Designing a nanobody against arsenate reductase

The target is an arsenate reductase from Robiginitomaculaceae, or possibly one domain of it. The site spans two helical patches, a short strand and nearby loops. The binder is a 112-residue nanobody with three binding loops, CDR1 to CDR3. Residues are numbered sequentially along each chain rather than by an antibody scheme.

Target sequence: MKVFALKTCDTCRKAIKELRDAGLDFDVTDVRADGLNADDITMIVEAIGFEKALNRRSTTWRGLDDADKADLTAVKAATLIETHPTLLKRPAITDGQTTTVGWDKATKAVWL

Starting binder: EVQLVESGGGLVQAGGSLRLSCVASGIGANLNFAAWYRQPPGNERDWVATILGTKIVYADSVKGRFTVSRDNAKNTLYLQMNSLEPEDTATYYCWDGFFDIWGQGTLVTVSS

Backbone model:
């Protein structure tokens, strides 16, 4: 089980605490401090699709050139996320079979 | 742009049944990770049920009475509500977990 998070994200810290309090074992990757490798990005994009993986509401997304945003494919989106890890929605949580993003009550019900 | 539209709400007597629908539209909208929430009058929005892929989880208050299903061909999520009680009176909302978007809601009123 893997959690992709950011140290400065309150939602991420809450998710990690609640998952650990429930006795779950998982690895945490800080998407900025540890970085995202291409294999992990590909795994998430293949599991949920690039449209769902990209945080298009982020300041990072709004700052991209129009050419970077145009004609998105899974490969292009993975490259954008590798270059700009904060484009990945977080926390992203996966056990290899099930993948979620965020930490709403509906999401907690999947894991807890 | 992804949009969700709920329908099927109305007035029903206690013990009755209703089926709610949520239609998703837009690129990437498939309701693979989705939920029903409800907001009773004067109260906060509360979680009802989650669907992720084929996995479905219910709040304790609705287990055995409510059933979630999804028609992938129609991009539609359903909530079948049986054995309705006055406490089930609320505006019911559909939520897409990957896009973090809500429908407008549909009002269900259960009279005694």

All structures and outcomes here come from computation, not experiment. Each variant adds one substitution to the reference, the best design so far, and is compared with it.

Variant 1. Q: Binder F33, in CDR1, rests against target T100 and T107. With F33L, is the binder predicted to become less sticky toward the target? A: Yes, far less sticky, and no reliable complex emerges. Leucine may cover the two threonines less well than a flat ring does. The starting design remains the reference.

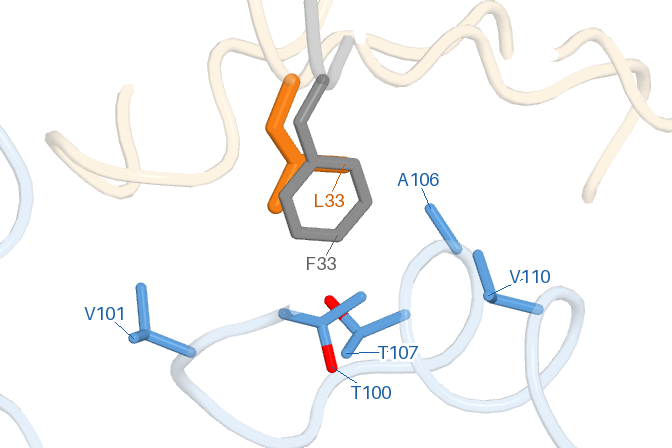
F33L near target T100 and T107, with the old side chain gray, the new one orange and target residues blue. Each close-up shows one of several predicted models, with close polar atoms joined by dashes; the text goes by what most predictions agree on, which may be fewer bonds.

Variant 2. Q: F33Y adds a hydroxyl to that same ring beside target T100 and T107. Is it likely to harm binding? A: Yes, it is predicted to be very harmful, and the binder cannot be placed with confidence. The original contacts do not explain so large an effect from so small a change. F33 stays.

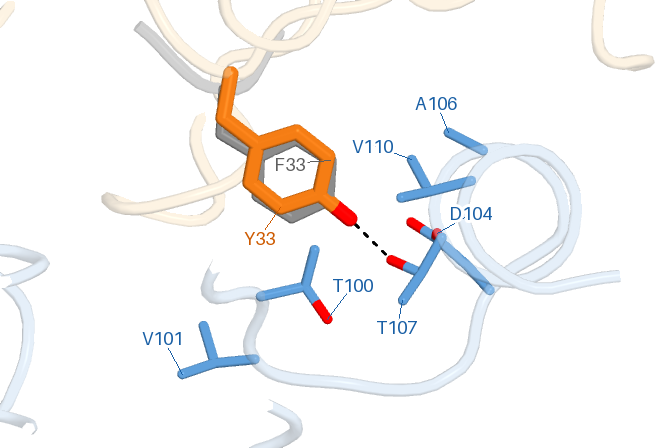
F33Y with target T100, D104 and T107.

Variant 3. Q: Binder W95, in CDR3, lies against target D104 and A106. What does W95Y do to predicted affinity? A: It reduces it sharply, leaving no trustworthy model of the complex. Tyrosine is aromatic too, but its smaller ring may not fill the space around target A106 as tryptophan does. W95 is kept.

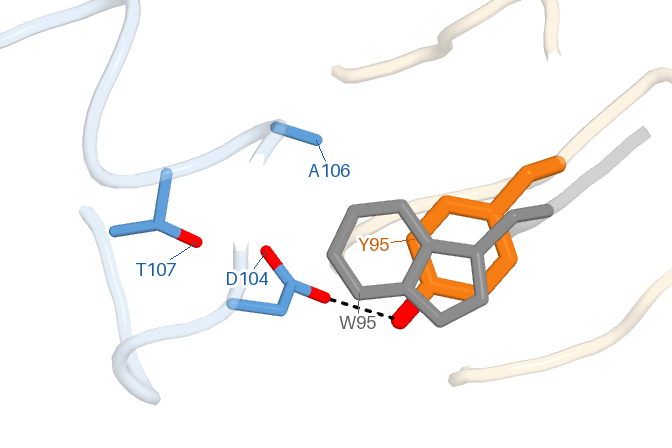
W95Y with target D104, A106 and T107.

Variant 4. Q: Binder A35, in CDR1, only grazes target A106. Briefly, what is expected of A35L? A: It severely impairs predicted binding, and the binder's position becomes uncertain. Binder Y37, W47, T50 and W95 already surround target A106, so there is probably little room for a larger side chain. A35 stays.

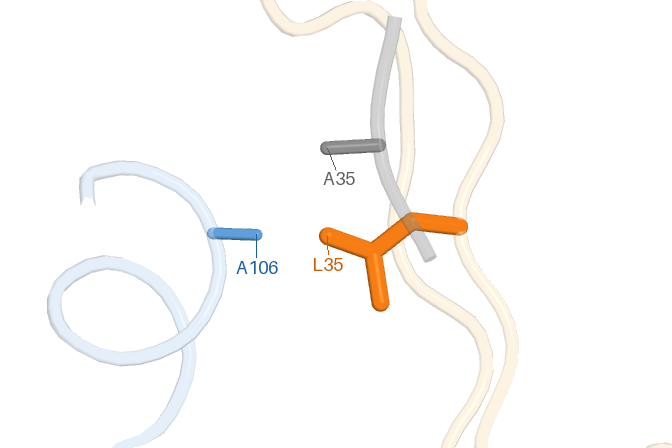
A35L beside target A106.

Variant 5. Q: Binder G28, in CDR1, makes only faint contact with target K52. Would G28D be an upgrade for predicted binding? A: No, a large downgrade, with no dependable binding arrangement. Aspartate could in principle pair with the lysine, but target E51 is also close and may repel it. The reference is unchanged.

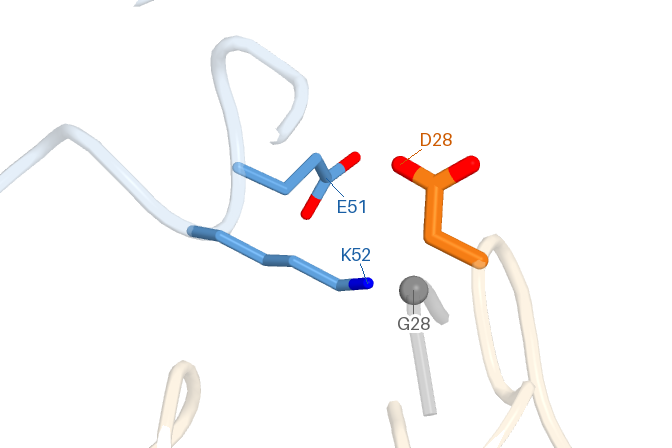
G28D near target E51 and K52.

Variant 6. Q: Binder F99, in CDR3, leans on target E51 and K52. Would F99W be expected to tighten or loosen the grip? A: Loosen it greatly, and the prediction settles on no convincing complex. A ring can lie well along the carbon stems of these charged residues, but tryptophan's may be too bulky for the space. F99 is retained.

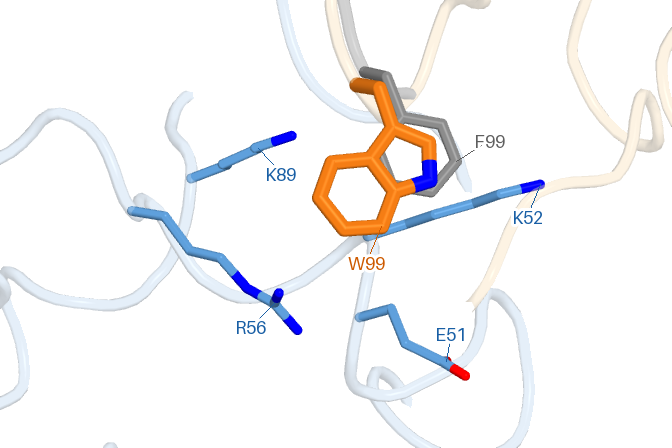
F99W with target E51, K52, R56 and K89.

Variant 7. Q: Binder V57, in CDR2, touches target A109. With V57W, is the binder predicted to become less sticky? A: No, it becomes stickier. Tryptophan contacts target A109 and V110 and hydrogen-bonds to the backbone of A109, while binder K55 loses its hydrogen bond to the backbone of target V110. A broad nonpolar ring with an NH donor seems to suit this end of the helix well enough to outweigh that loss. V57W is carried into the new reference.

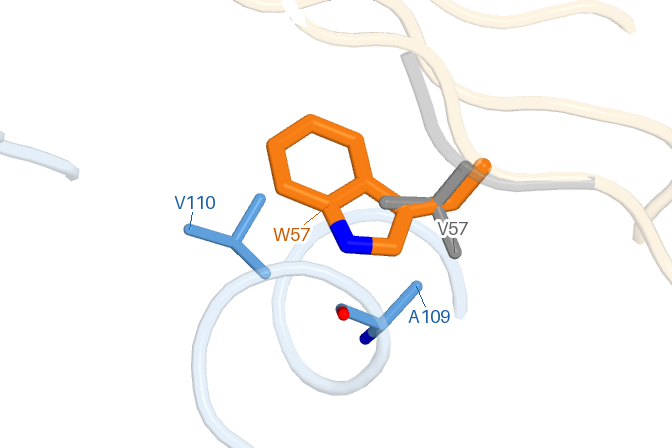
V57W with target A109 and V110.

Variant 8. Q: Binder N30, in CDR1, hydrogen-bonds to target K52. Is N30Y likely to harm binding? A: Yes, it is predicted to be harmful. The tyrosine only brushes the lysine, and the hydrogen bond is gone. Asparagine's short amide apparently puts an acceptor where the lysine can use it, which the longer ring does not. N30 stays.

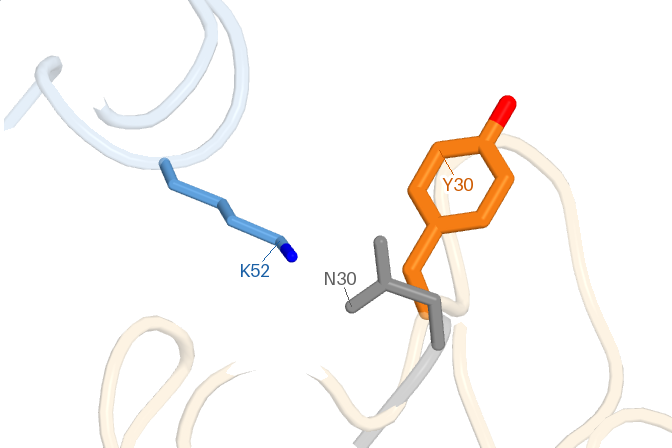
N30Y beside target K52.

Variant 9. Q: In the current reference, binder F98 of CDR3 nestles against target I48, K52 and V101, and its backbone hydrogen-bonds to target K89. What does F98N do to predicted affinity? A: It reduces it drastically, and no credible complex is found. A small polar amide probably cannot replace a ring among these largely nonpolar surfaces. The substitution is dropped.

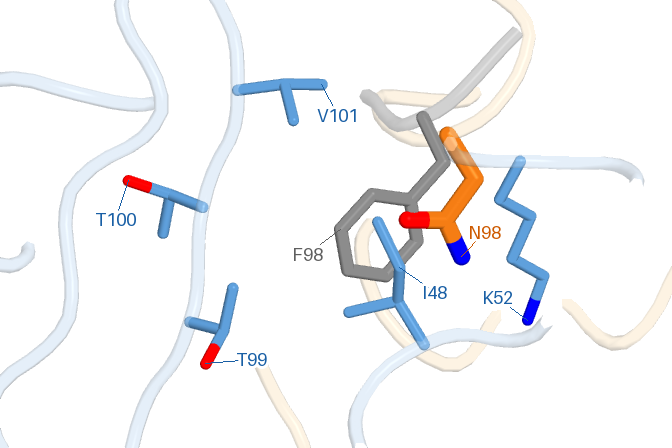
F98N laid onto the reference's pose, with target I48, K52 and V101.

Variant 10. Q: F98Y changes the same binder residue, whose ring meets target I48, K52 and V101. Briefly, what is its predicted effect on binding? A: It improves it. Tyrosine keeps the contacts with target I48 and K52 and the backbone bond to K89. It gives up contact with target V101 but hydrogen-bonds to the backbone of target T99. The gain probably comes from keeping the ring while adding a polar link to the strand. The reference now carries V57W and F98Y.

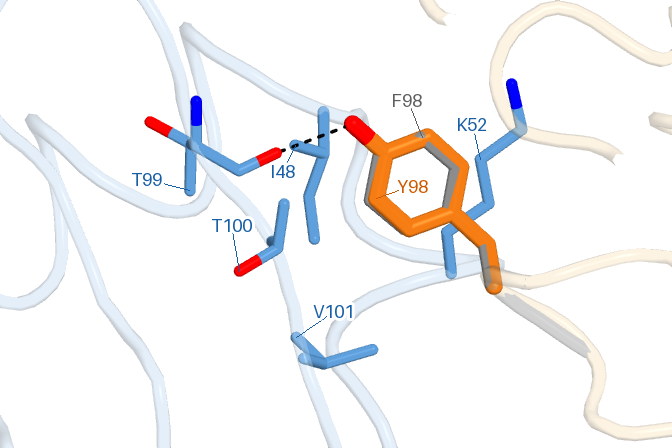
F98Y with target I48, K52, T99 and V101.

Variant 11. Q: Binder Y98 now sits against target I48 and K52 and bonds to target T99 and K89. Would Y98R be an upgrade for predicted binding? A: No, a steep downgrade, with the binder's placement left in doubt. Arginine can donate hydrogen bonds, but it lacks the aromatic ring and would bring positive charge near target K52. Both may count against it. Y98 is kept.

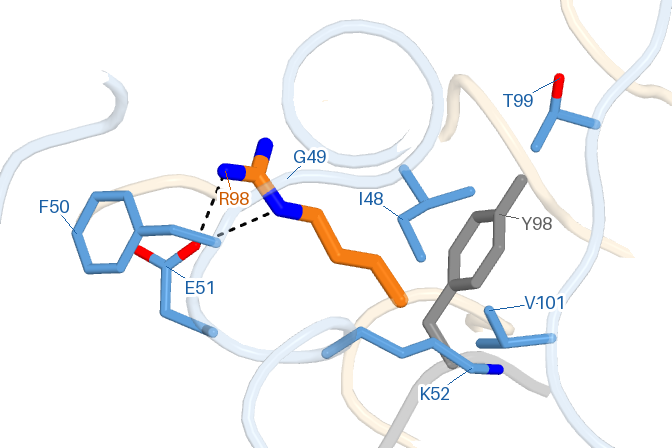
Y98R with target I48, E51, K52 and T99.

Variant 12. Q: Binder F33 still contacts target T100 and T107. On the updated reference, would F33L be expected to tighten or loosen the grip? A: Loosen it, though less drastically than in the starting design. Leucine keeps contact with target T100 but loses T107, which suggests that a ring is needed to span the strand and the helix. F33 stays.

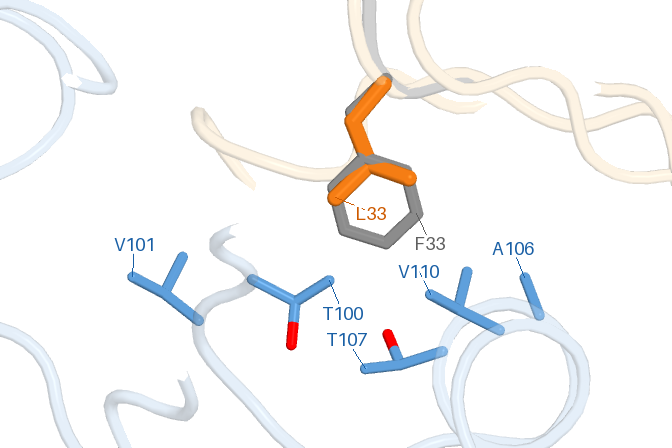
F33L with target T100, V101 and T107.

Variant 13. Q: F33Y is also tried on this reference, again replacing the ring against target T100 and T107. Is the binder predicted to become less sticky? A: No, about equally sticky. Tyrosine keeps both contacts and adds a hydrogen bond to target T107, which may only repay the cost of taking its hydroxyl out of water. The contrast with variant 2 suggests that the binder now tolerates more change here, though V57W and F98Y cannot be credited separately for that. F33 is retained.

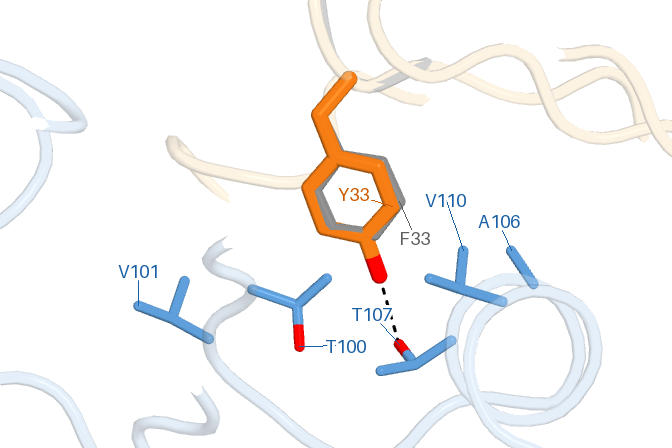
F33Y with target T100, A106 and T107.

Variant 14. Q: Binder G28 has only a glancing contact with target K52. Is G28T likely to harm binding? A: No, it is predicted to be roughly neutral. Threonine rests against target E51 without a clear benefit. Glycine therefore seems dispensable in this reference, and the aspartate result may reflect charge, although that variant was built on a different design. G28 stays.

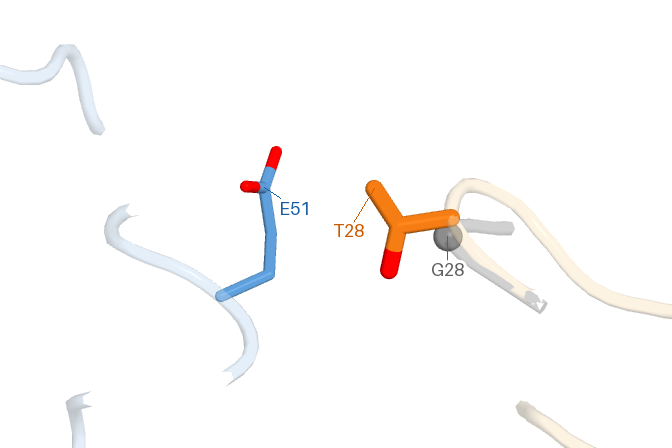
G28T beside target E51.

Variant 15. Q: Binder N30 still makes its hydrogen bond to target K52. What does N30A do to predicted affinity? A: It reduces it. Alanine scarcely reaches the lysine, and binder F99 also loses a backbone hydrogen bond to target R57. Since both a larger and a smaller replacement lose the bond to K52 and fare worse, that bond probably matters. N30 is kept.

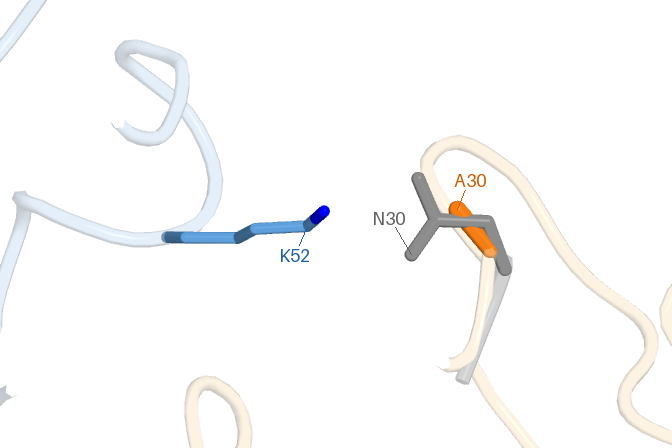
N30A beside target K52.

Variant 16. Q: Binder T50, in CDR2, touches target A106 and hydrogen-bonds to its backbone. Briefly, what is expected of T50Y? A: It badly impairs predicted binding, and no reliable complex results. Tyrosine also has a hydroxyl, but holds it much farther out, so it would probably lose the bond and crowd the helix. T50 stays.

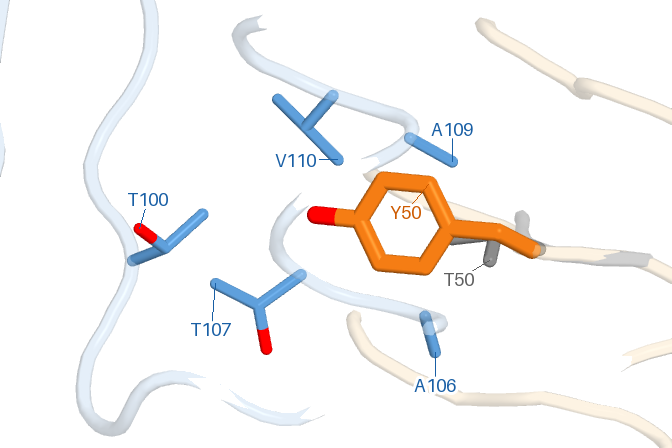
T50Y laid onto the reference's pose, with target A106, T107 and V110.

Variant 17. Q: Binder L52, in CDR2, lies against target T98 and V110. Would L52E be an upgrade for predicted binding? A: No, a downgrade. Glutamate touches and hydrogen-bonds to target T98 but loses V110. Elsewhere, binder I27 gains contact with target E51, and binder Y98 with target T99 and T100. These additions apparently do not make up for replacing a well-fitted nonpolar side chain with a charged one. L52 is retained.

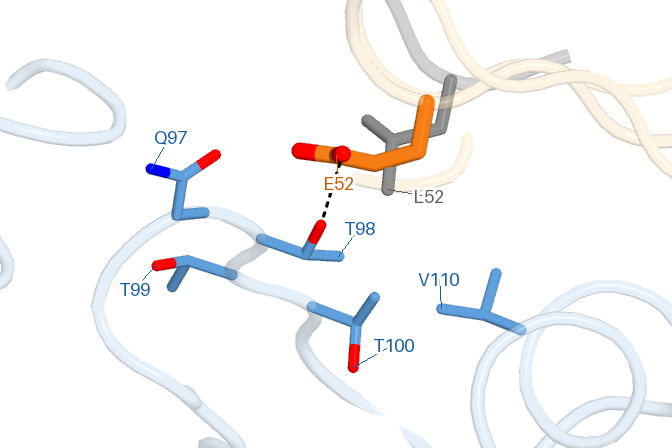
L52E with target T98, T100 and V110.

Variant 18. Q: L52F puts a ring where that binder leucine meets target T98 and V110. Would it be expected to tighten or loosen the grip? A: Loosen it. Phenylalanine keeps both contacts and also reaches target T99 and T100, so the contacts alone do not explain the result. Leucine's size and shape may simply fit better between strand and helix. L52 stays.

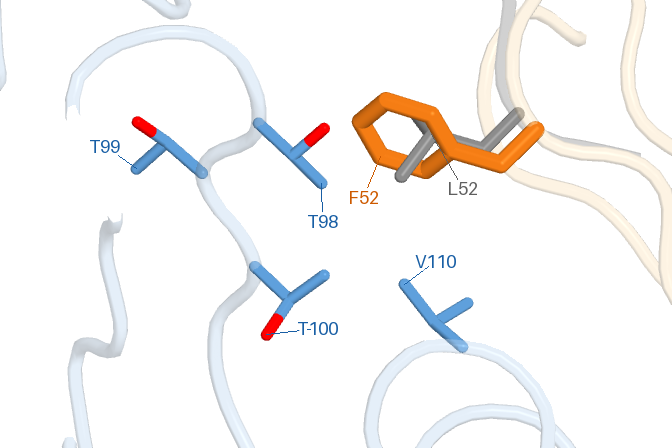
L52F with target T98, T99, T100 and V110.

The best design overall is that of variant 10, carrying V57W and F98Y. Its interface is modelled with confidence, and it is predicted to bind far better than the starting design.

Final binder: EVQLVESGGGLVQAGGSLRLSCVASGIGANLNFAAWYRQPPGNERDWVATILGTKIWYADSVKGRFTVSRDNAKNTLYLQMNSLEPEDTATYYCWDGYFDIWGQGTLVTVSS

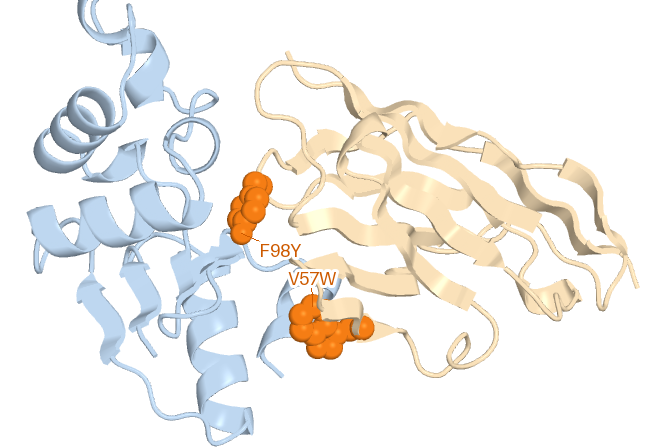
The whole final complex, with the target pale blue, the binder pale orange and the side chains that differ from the start as orange spheres.

So what does this target want from a binder? The predictions favor a close fit around the helix running from target K105 to V110. Binder Y37, W47, T50 and W95 surround target A106, with Y37 and T50 bonding to its backbone, and binder D46 forms a salt bridge with target K105, although Y37, D46 and W47 were never varied. The favored pattern keeps binder positions 35 and 50 small and has tryptophan at 95. Tryptophan is also favored at binder position 57, where it covers target A109 and V110 and bonds to the backbone.

Around target I48, E51 and K52, the predictions favor tyrosine at binder position 98, whose hydroxyl can reach the backbone of target T99, phenylalanine at 99, and asparagine at 30 as a partner for target K52. Between strand and helix, they favor leucine at binder position 52 and a ring at 33, with phenylalanine the safer choice across the designs tried.

The predictions disfavor extra bulk at binder positions 35, 50, 52 and 99, loss of the ring at 33 or 98, and negative charge at 28 or 52. Several of these lessons rest only on the starting design, and position 33 shows that the same substitution can fare differently in another setting. Added contacts or hydrogen bonds do not guarantee a predicted gain: both improvements here pair a well-placed aromatic ring with a hydrogen bond to the target's backbone.